# Substitutions in a minibinder against an Acinetobacter DUF551 protein

The binder covered a largely nonpolar surface on a DUF551 domain-containing protein from Acinetobacter. This surface was formed by strands and loops bearing a pair of tryptophans, a phenylalanine, a cysteine, prolines and several aliphatic side chains. The structures and binding outcomes described here were all computed, not measured.

Target sequence: MDIQRIKELALANGFKLKEQVSGNMDLNAYVYDFANAIEREVKAQAVPEWISVEDNLPEFDVPVLATNMKFKEGKFWWVFERCDSDDGWVWSRFGSCLNEAYCDDYEITHWMPLPNAPQEPAND

Starting sequence of the 74-residue helical binder: SVKEAFLERIRELLEEYRARAAAAETPEEKRRVAQELKDVFQREFRAVFDPMTMAERLELLSDFVQVTRAVENQ

Co-folded model of the target and the binder:
């Protein structure tokens, strides 16, 4: 959030401009510091932490953001699903509306949930 | 908006590649069609996601999942 927007919100909420050591009228520095800290806290709460597959696995057929942290520190991510297979289960790369596009044998090490996870199609 | 244009492009691509996969006569042709779609997603969509924050990416990916499900259910 930029400095001008912080000032607008603060003035709208009863804060006052004060004379600073520069001689300029402005908000005290701790008002800007507090606003930025609140913004960081809210944004941190909106993005889940990476979950290691060694700690937890997602439910089957639930699309999640996933990556391999062993490859370029997880720079290449996409949406995957944990899917049943004859030998247990596999990661399937999402976007397989063609049903025959299995993902390559990606090693997935970490995942995080997507917001507003899709529901199963149901008649009721 | 940029997000709406992206989602419309995704719908068009998924419908096109679904039709091409259905028209394909062999399993090898179907696999090639799927690989081409994967390559298009990687090439075209990274530029959309690269400037975004992770929160913005997660929201757009959730919308991408919804669009994909809608096409699959047609």
């Amino acid at each position: 959030m930029d400095i001008q927007r912080i000032k607008e919100l603060a003035l709208a909420n009863g804060f006052k401009l004060k004379e600073q050591v520069s001689g300029n009228m402005d908000l005290n520095a701790y008002v800007y510091d507090f606003a930025n800290a609140i913004e960081r806290e809210v944004k941190a709460q909106a993005v889940p932490e990476w979950i290691s597959v060694e700690d937890n696995l997602p439910e089957f057929d639930v699309p999640v953001l996933a990556t391999n942290m062993k490859f370029k520190e997880g720079k290449f991510w996409w949406v995957f699903e944990r899917c049943d297979s004859d030998d247990g289960w596999v990661w399937s790369r999402f976007g397989s509306c063609l049903n025959e596009a299995y993902c390559d044998d990606y090693e997935i090490t970490h995942w995080m949930p997507l917001p507003n996870a899709p529901q199963e199609p149901a008649n009721d | 908006s940029v997000k709406e244009a992206f989602l419309e492009r995704i719908r068009e691509l998924l419908e096109e590649y679904r039709a091409r996969a259905a028209a394909a006569e062999t399993p090898e042709e179907k696999r090639r069609v799927a690989q081409e779609l994967k390559d298009v997603f990687q090439r075209e969509f990274r530029a959309v996601f690269d400037p975004m924050t992770m929160a913005e990416r997660l929201e757009l990916l959730s919308d991408f999942v919804q669009v994909t499900r809608a096409v699959e259910n047609q």

In the starting model, binder helix 3 ran across target V47, L65, W77, W78, F94 and P115. Helix 2 also met the two tryptophans, and helix 1 reached target C97 and L98. Each mutant carried one binder substitution and was compared with the current lead, the best design up to that point.

## The tryptophan pair and the L98 edge

L61I changed a helix 3 leucine that lay against target W77, W78 and V79. The result was far poorer predicted binding. No reliable pose emerged, so the new contacts could not be assessed. Isoleucine branches closer to the backbone than leucine, and that shape may have fitted badly against the aromatic rings.

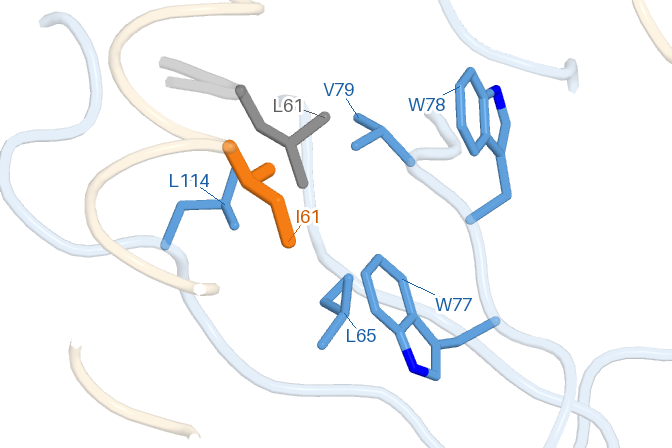
L61I with target W77, W78 and V79, showing the old side chain in gray, the new one in orange and target residues in blue. Throughout, dashed lines are the polar contacts of just the one model drawn; the text goes by what most predictions agree on, which may be fewer bonds.

A21D put an acid in place of a helix 1 alanine that touched target L98. Binding was predicted to become neither stronger nor weaker. The aspartate made no consistent contact with the target, which suggested that the original contact had contributed little.

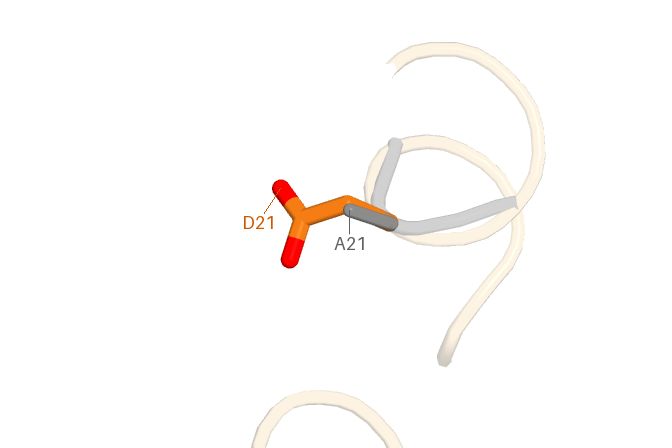
A21D, with the old binder laid onto the new pose and no target residue near enough to draw.

F41H replaced a helix 2 phenylalanine that had no stable contact with the target. Predicted binding after the substitution was far better than that of the starting design, and this mutant became the current lead. The histidine packed against target W78, while binder A34 gained target Y102 and binder F64 gained target V79. Binder R46 also came near the like-charged target K75. The smaller, more polar ring may have let helix 2 settle more closely on the surface.

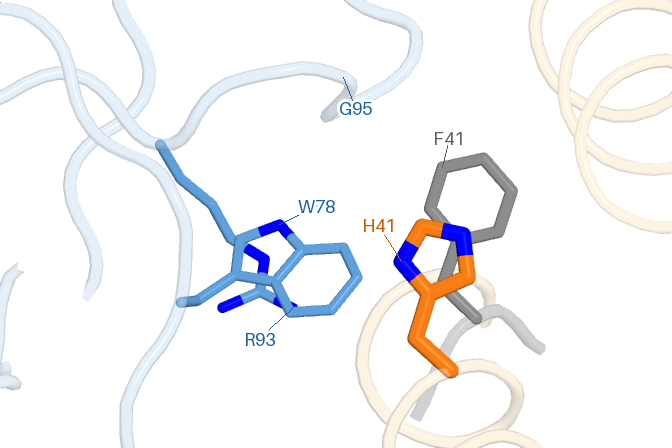
F41H with target W78, R93 and G95.

## The stretch from F94 to C97

R18K shortened a basic helix 1 side chain that rested on target C97. The mutant's affinity was estimated to be lower than that of the current lead. The lysine only grazed C97. Binder Y17 also lost C97 and binder A34 lost target Y102, although binder L61 gained target L65 and L114. Since the charge was conserved, arginine's reach or flat guanidinium group probably mattered.

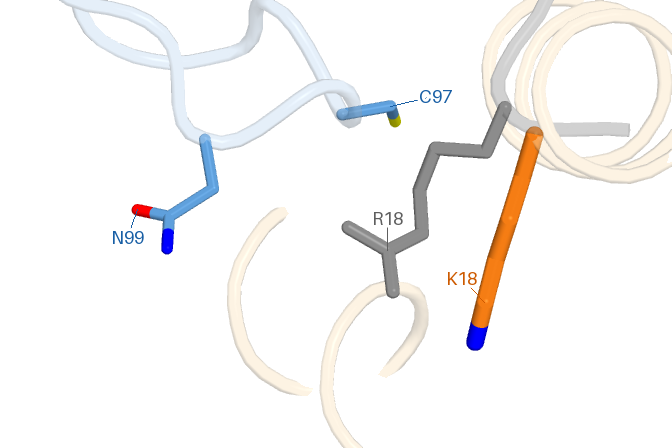
R18K with target C97 and N99.

E72R reversed the charge of a helix 3 residue that made no lasting target contact. Set side by side, mutant and current lead were predicted to bind about equally. The arginine formed a hydrogen bond to the backbone of target S96, but binder R69 lost its salt bridge to target E81 and binder H41 left target W78. These gains and losses may have cancelled.

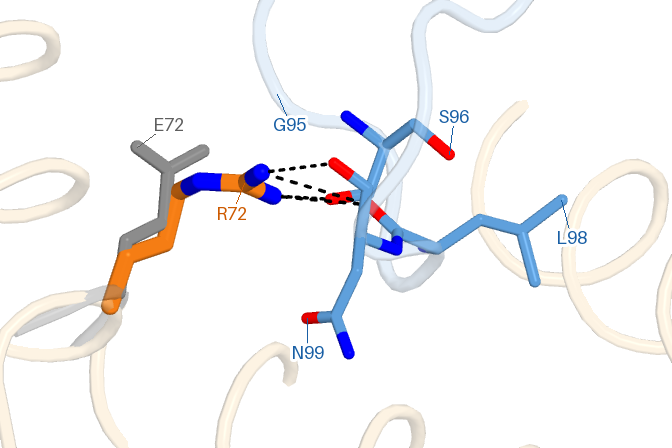
E72R with target G95, S96, L98 and N99.

Through T68V, a helix 3 threonine lying on target F94 exchanged its hydroxyl for a methyl group. Predicted affinity rose, and the mutant, which retained F41H, became the current lead. The valine kept F94 and added target G95. As the two side chains are similar in shape, the gain was plausibly due to a fully nonpolar surface beside the aromatic ring.

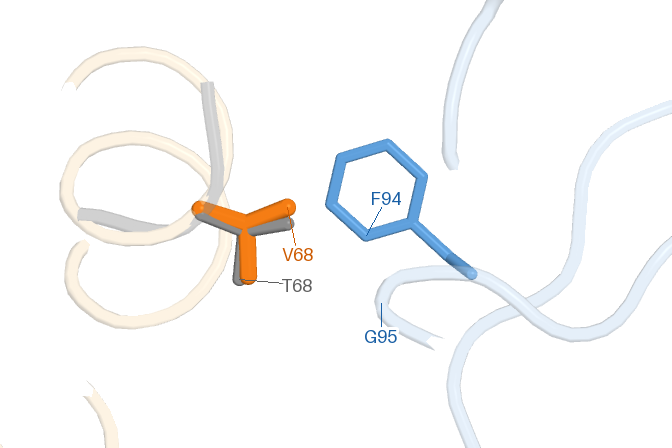
T68V with target F94 and G95.

F64Y added a hydroxyl to a helix 3 ring that sat against target W78, V79 and F94. The outcome was much poorer modelled binding. The tyrosine hydrogen-bonded to the backbone of target G95 but gave up the former packing, and binder A34 and Q35 both lost target Y102. Accommodating the hydroxyl apparently displaced the ring from its nonpolar site, at a cost the new bond did not repay.

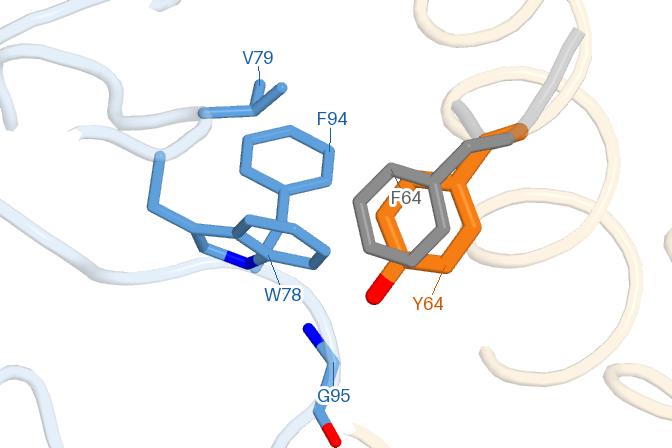
F64Y with target W78, V79, F94 and G95.

Y17Q removed a helix 1 aromatic ring that contacted target C97. The predicted effect was far weaker binding. The glutamine still reached C97, but binder L14 and R18 no longer did, and binder Q35 lost its hydrogen bond to target Y102. The tyrosine may therefore have helped to hold its neighbours against the target loop.

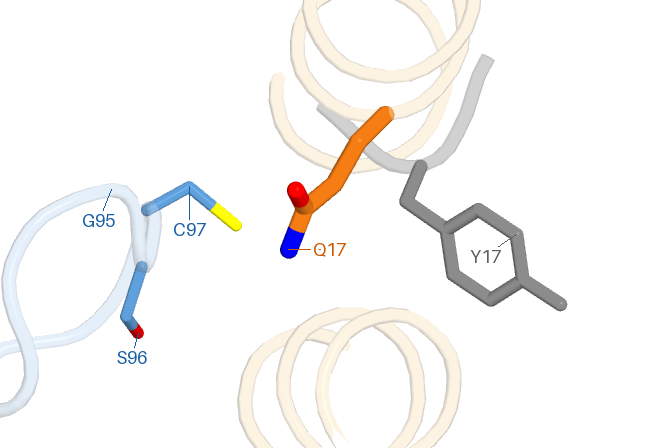
Y17Q with target G95, S96 and C97.

## The rim at P115, R93 and C97

E59Q neutralized a helix 3 glutamate that only brushed target P115. Computed binding afterwards was on par with that of the current lead. The glutamine lightly touched target P115 and N116, consistent with a peripheral position that did not need a negative charge.

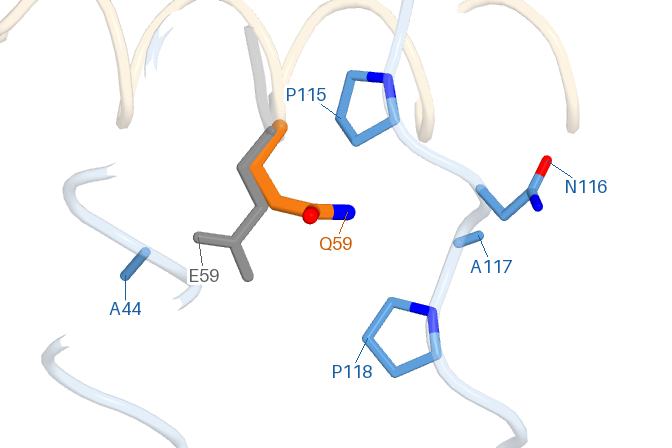
E59Q with target P115 and N116.

K38V replaced a helix 2 lysine that formed a salt bridge with target D104 and lay along the like-charged target R93. This mutant's estimated affinity was below that of the current lead. The valine packed on target R93 and Y102 but could not pair with D104. The salt bridge seemed to be worth more than the added packing and the relief from charge repulsion together.

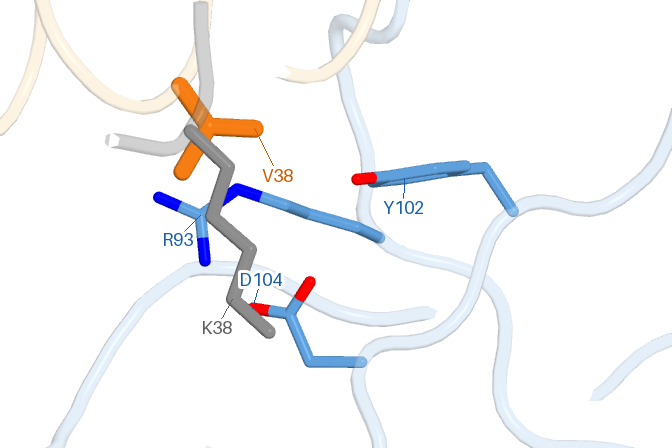
K38V with target R93, Y102 and D104.

E59K placed a positive charge at the glutamate that skimmed target P115. Relative to the current lead, the mutant was predicted to bind more weakly. The lysine made the same marginal contact, while binder S62 lost its packing on P115. Glutamine had been tolerated here, so the added positive charge was a more likely cause than removal of the acid, though the contacts offered no clear mechanism.

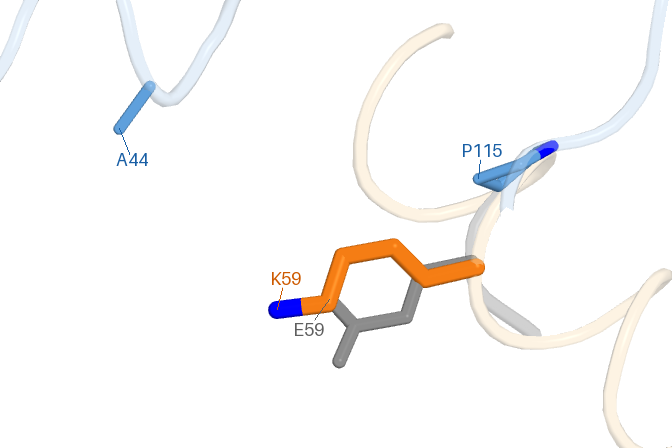
E59K with target A44 and P115.

With R18F, an aromatic ring took the place of the arginine on target C97. Predicted affinity fell sharply. The phenylalanine spread over target G95, S96 and C97, and new contacts appeared elsewhere, but binder L14 and Y17 lost C97 and binder A34 lost target Y102. Lysine had likewise cost the Y17 and A34 contacts, suggesting that arginine supported an arrangement which neither replacement preserved.

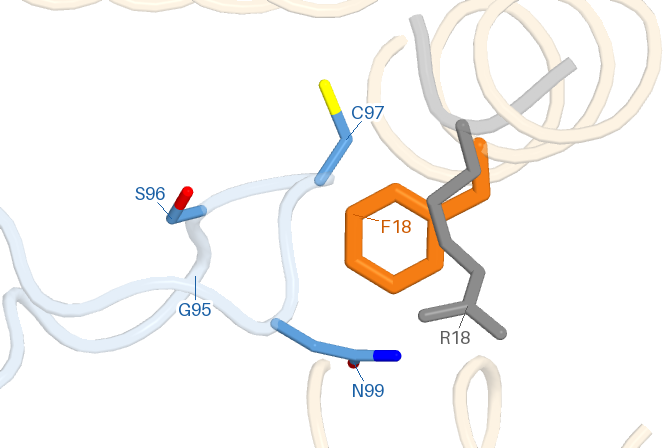
R18F with target G95, S96, C97 and N99.

## W77 and the pocket around L65

R57E reversed the charge of a helix 3 arginine that lay on target W77. The net result was far poorer predicted binding. The mutant had no dependable pose from which to read contacts. Arginine can stack on tryptophan through a cation–π interaction, which the shorter, negatively charged glutamate could not have supplied.

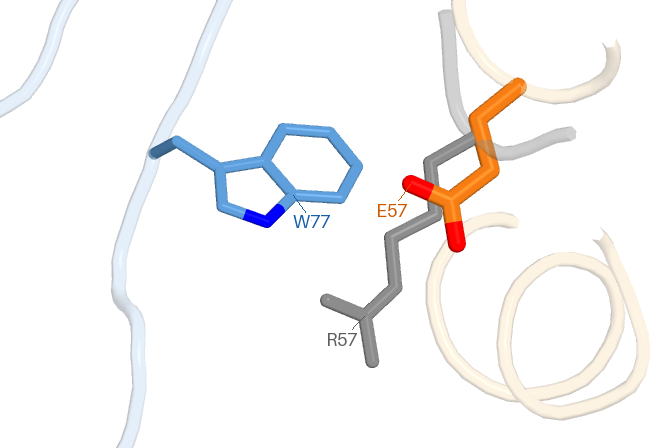
R57E with target W77.

L58I altered the branching of a helix 3 leucine nestled among target L65, M112 and P115. Binding was predicted to become much weaker. The isoleucine kept L65 and P115 but traded M112 for target V47, and binder S62 no longer packed on P115. The pocket appeared to select for shape as well as hydrophobicity.

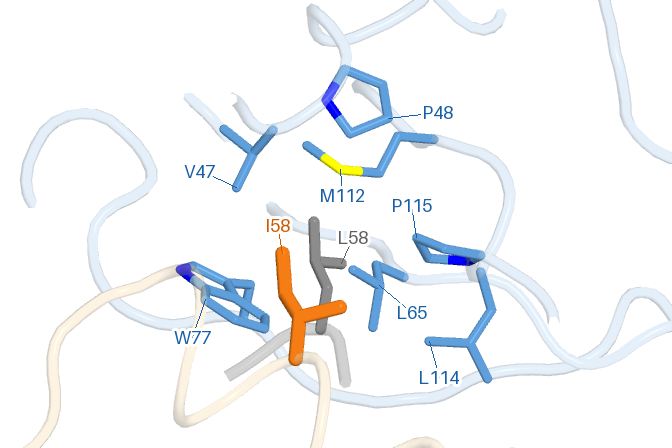
L58I with target V47, L65, M112 and P115.

L60V shortened a helix 3 leucine with no persistent target contact. Modelled binding after the change matched that of the current lead. The valine also stayed clear of the target, and the only new contact was between binder L58 and target V47. The tolerance probably reflected a position outside the interface.

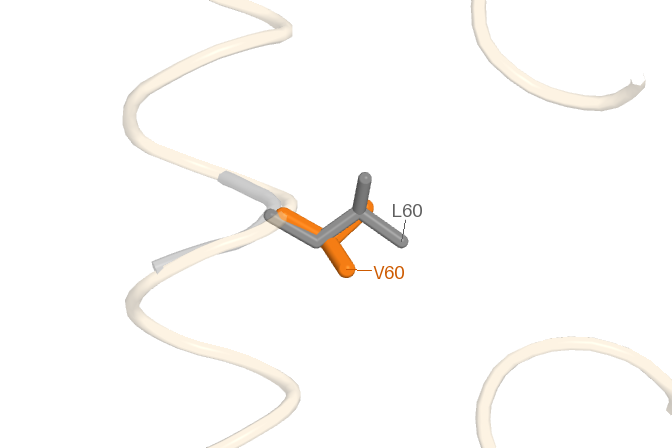
L60V, with no target residue close enough to be shown.

F49S exchanged a helix 2 phenylalanine on target W77 for a small polar residue. The mutant's affinity was estimated to be lower than the current lead's. The serine made no steady contact with the target, and binder Q35 moved its hydrogen bonding from target Y102 to R93 and D104. Loss of aromatic packing on W77 was the simplest explanation.

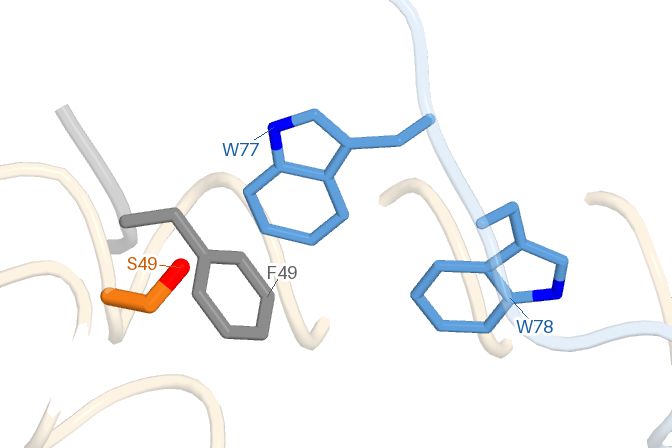
F49S with target W77 and W78.

L58F enlarged the leucine held by target L65, M112 and P115. Compared with the current lead, the mutant was expected to bind less tightly. The ring kept those partners and added target V47, P48 and L114, yet binder L61 lost target V79 and binder S62 lost its packing on P115. The S62 loss had also accompanied isoleucine, so both replacements may have disturbed the seating of helix 3.

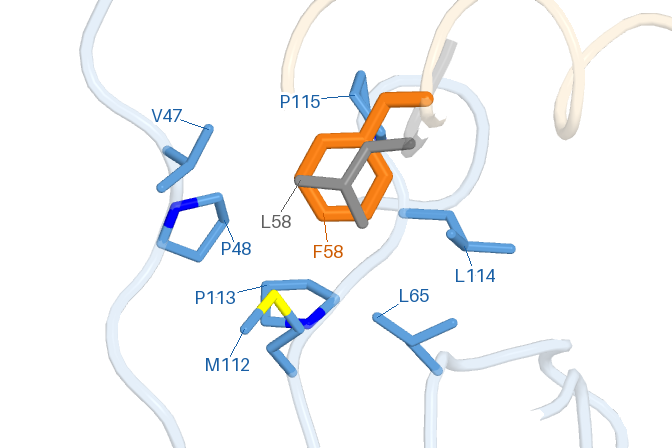
L58F with target V47, P48, L65, M112, L114 and P115.

## P63, F94 and C97

V65G removed a helix 3 side chain that packed against target P63 and F94. Predicted affinity dropped steeply. The glycine scarcely reached F94, and more distant contacts disappeared, including the salt bridge from binder K38 to target D104. Glycine probably left a gap and may also have destabilized the helix.

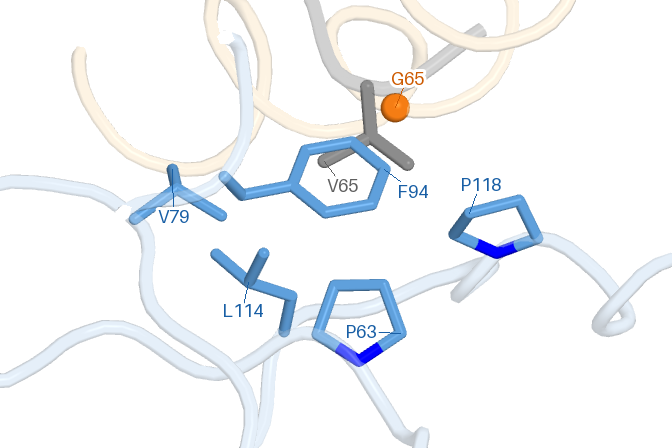
V65G with target P63, V79 and F94.

R18K, at the arginine resting on target C97, was examined again in the background that now included T68V. This time the result was far poorer predicted binding. The lysine again made only glancing contact with C97, binder Y17 lost C97, and binder A34 and Q35 lost target Y102. The direction agreed with the earlier mutant, but the contacts did not clearly account for the larger penalty.

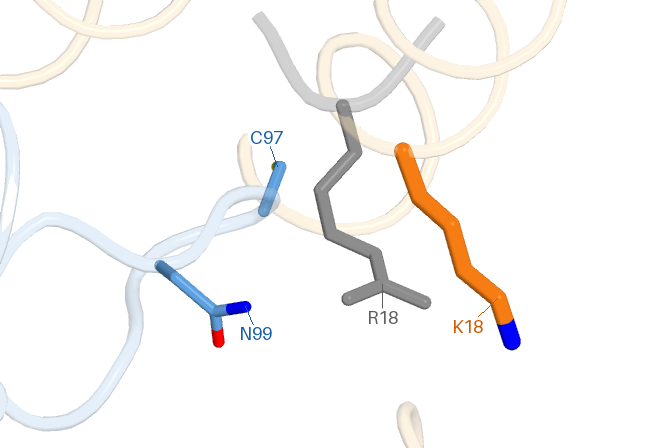
R18K with target C97 and N99.

## The interface as a whole

The best design carried F41H and T68V. It had a confidently modelled interface and was predicted to bind far better than the starting design.

Final sequence: SVKEAFLERIRELLEEYRARAAAAETPEEKRRVAQELKDVHQREFRAVFDPMTMAERLELLSDFVQVVRAVENQ

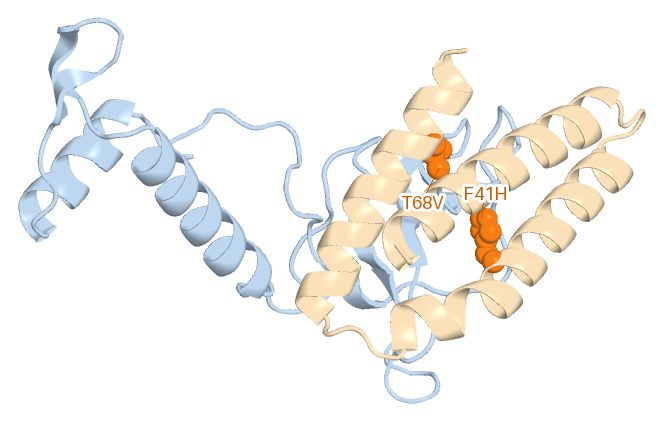
The final complex, with the target in pale blue, the binder in pale orange and the side chains that differ from the start as orange spheres.

The predictions favored a closely fitted nonpolar face on binder helix 3. This comprised leucine at 58 in the target's L65, M112 and P115 pocket, leucine at 61 on target W77 and V79, and phenylalanine at 64 with valines at 65 and 68 around target F94. At the target tryptophans, they favored binder R57 and aromatic F49 on W77, and histidine over phenylalanine at 41 beside W78. Farther out, they favored binder Y17 and R18 on target C97, and a lysine at 38 to pair with target D104.

Binder positions 21, 60 and 72 tolerated the substitutions tried, and 59 accepted glutamine but not lysine. The predictions argued against altered branching at 58 or 61, extra bulk at 58, a hydroxyl at 64 or 68, an acid at 57 and truncation at 49 or 65. They also disfavored new local contacts that came at the expense of established packing.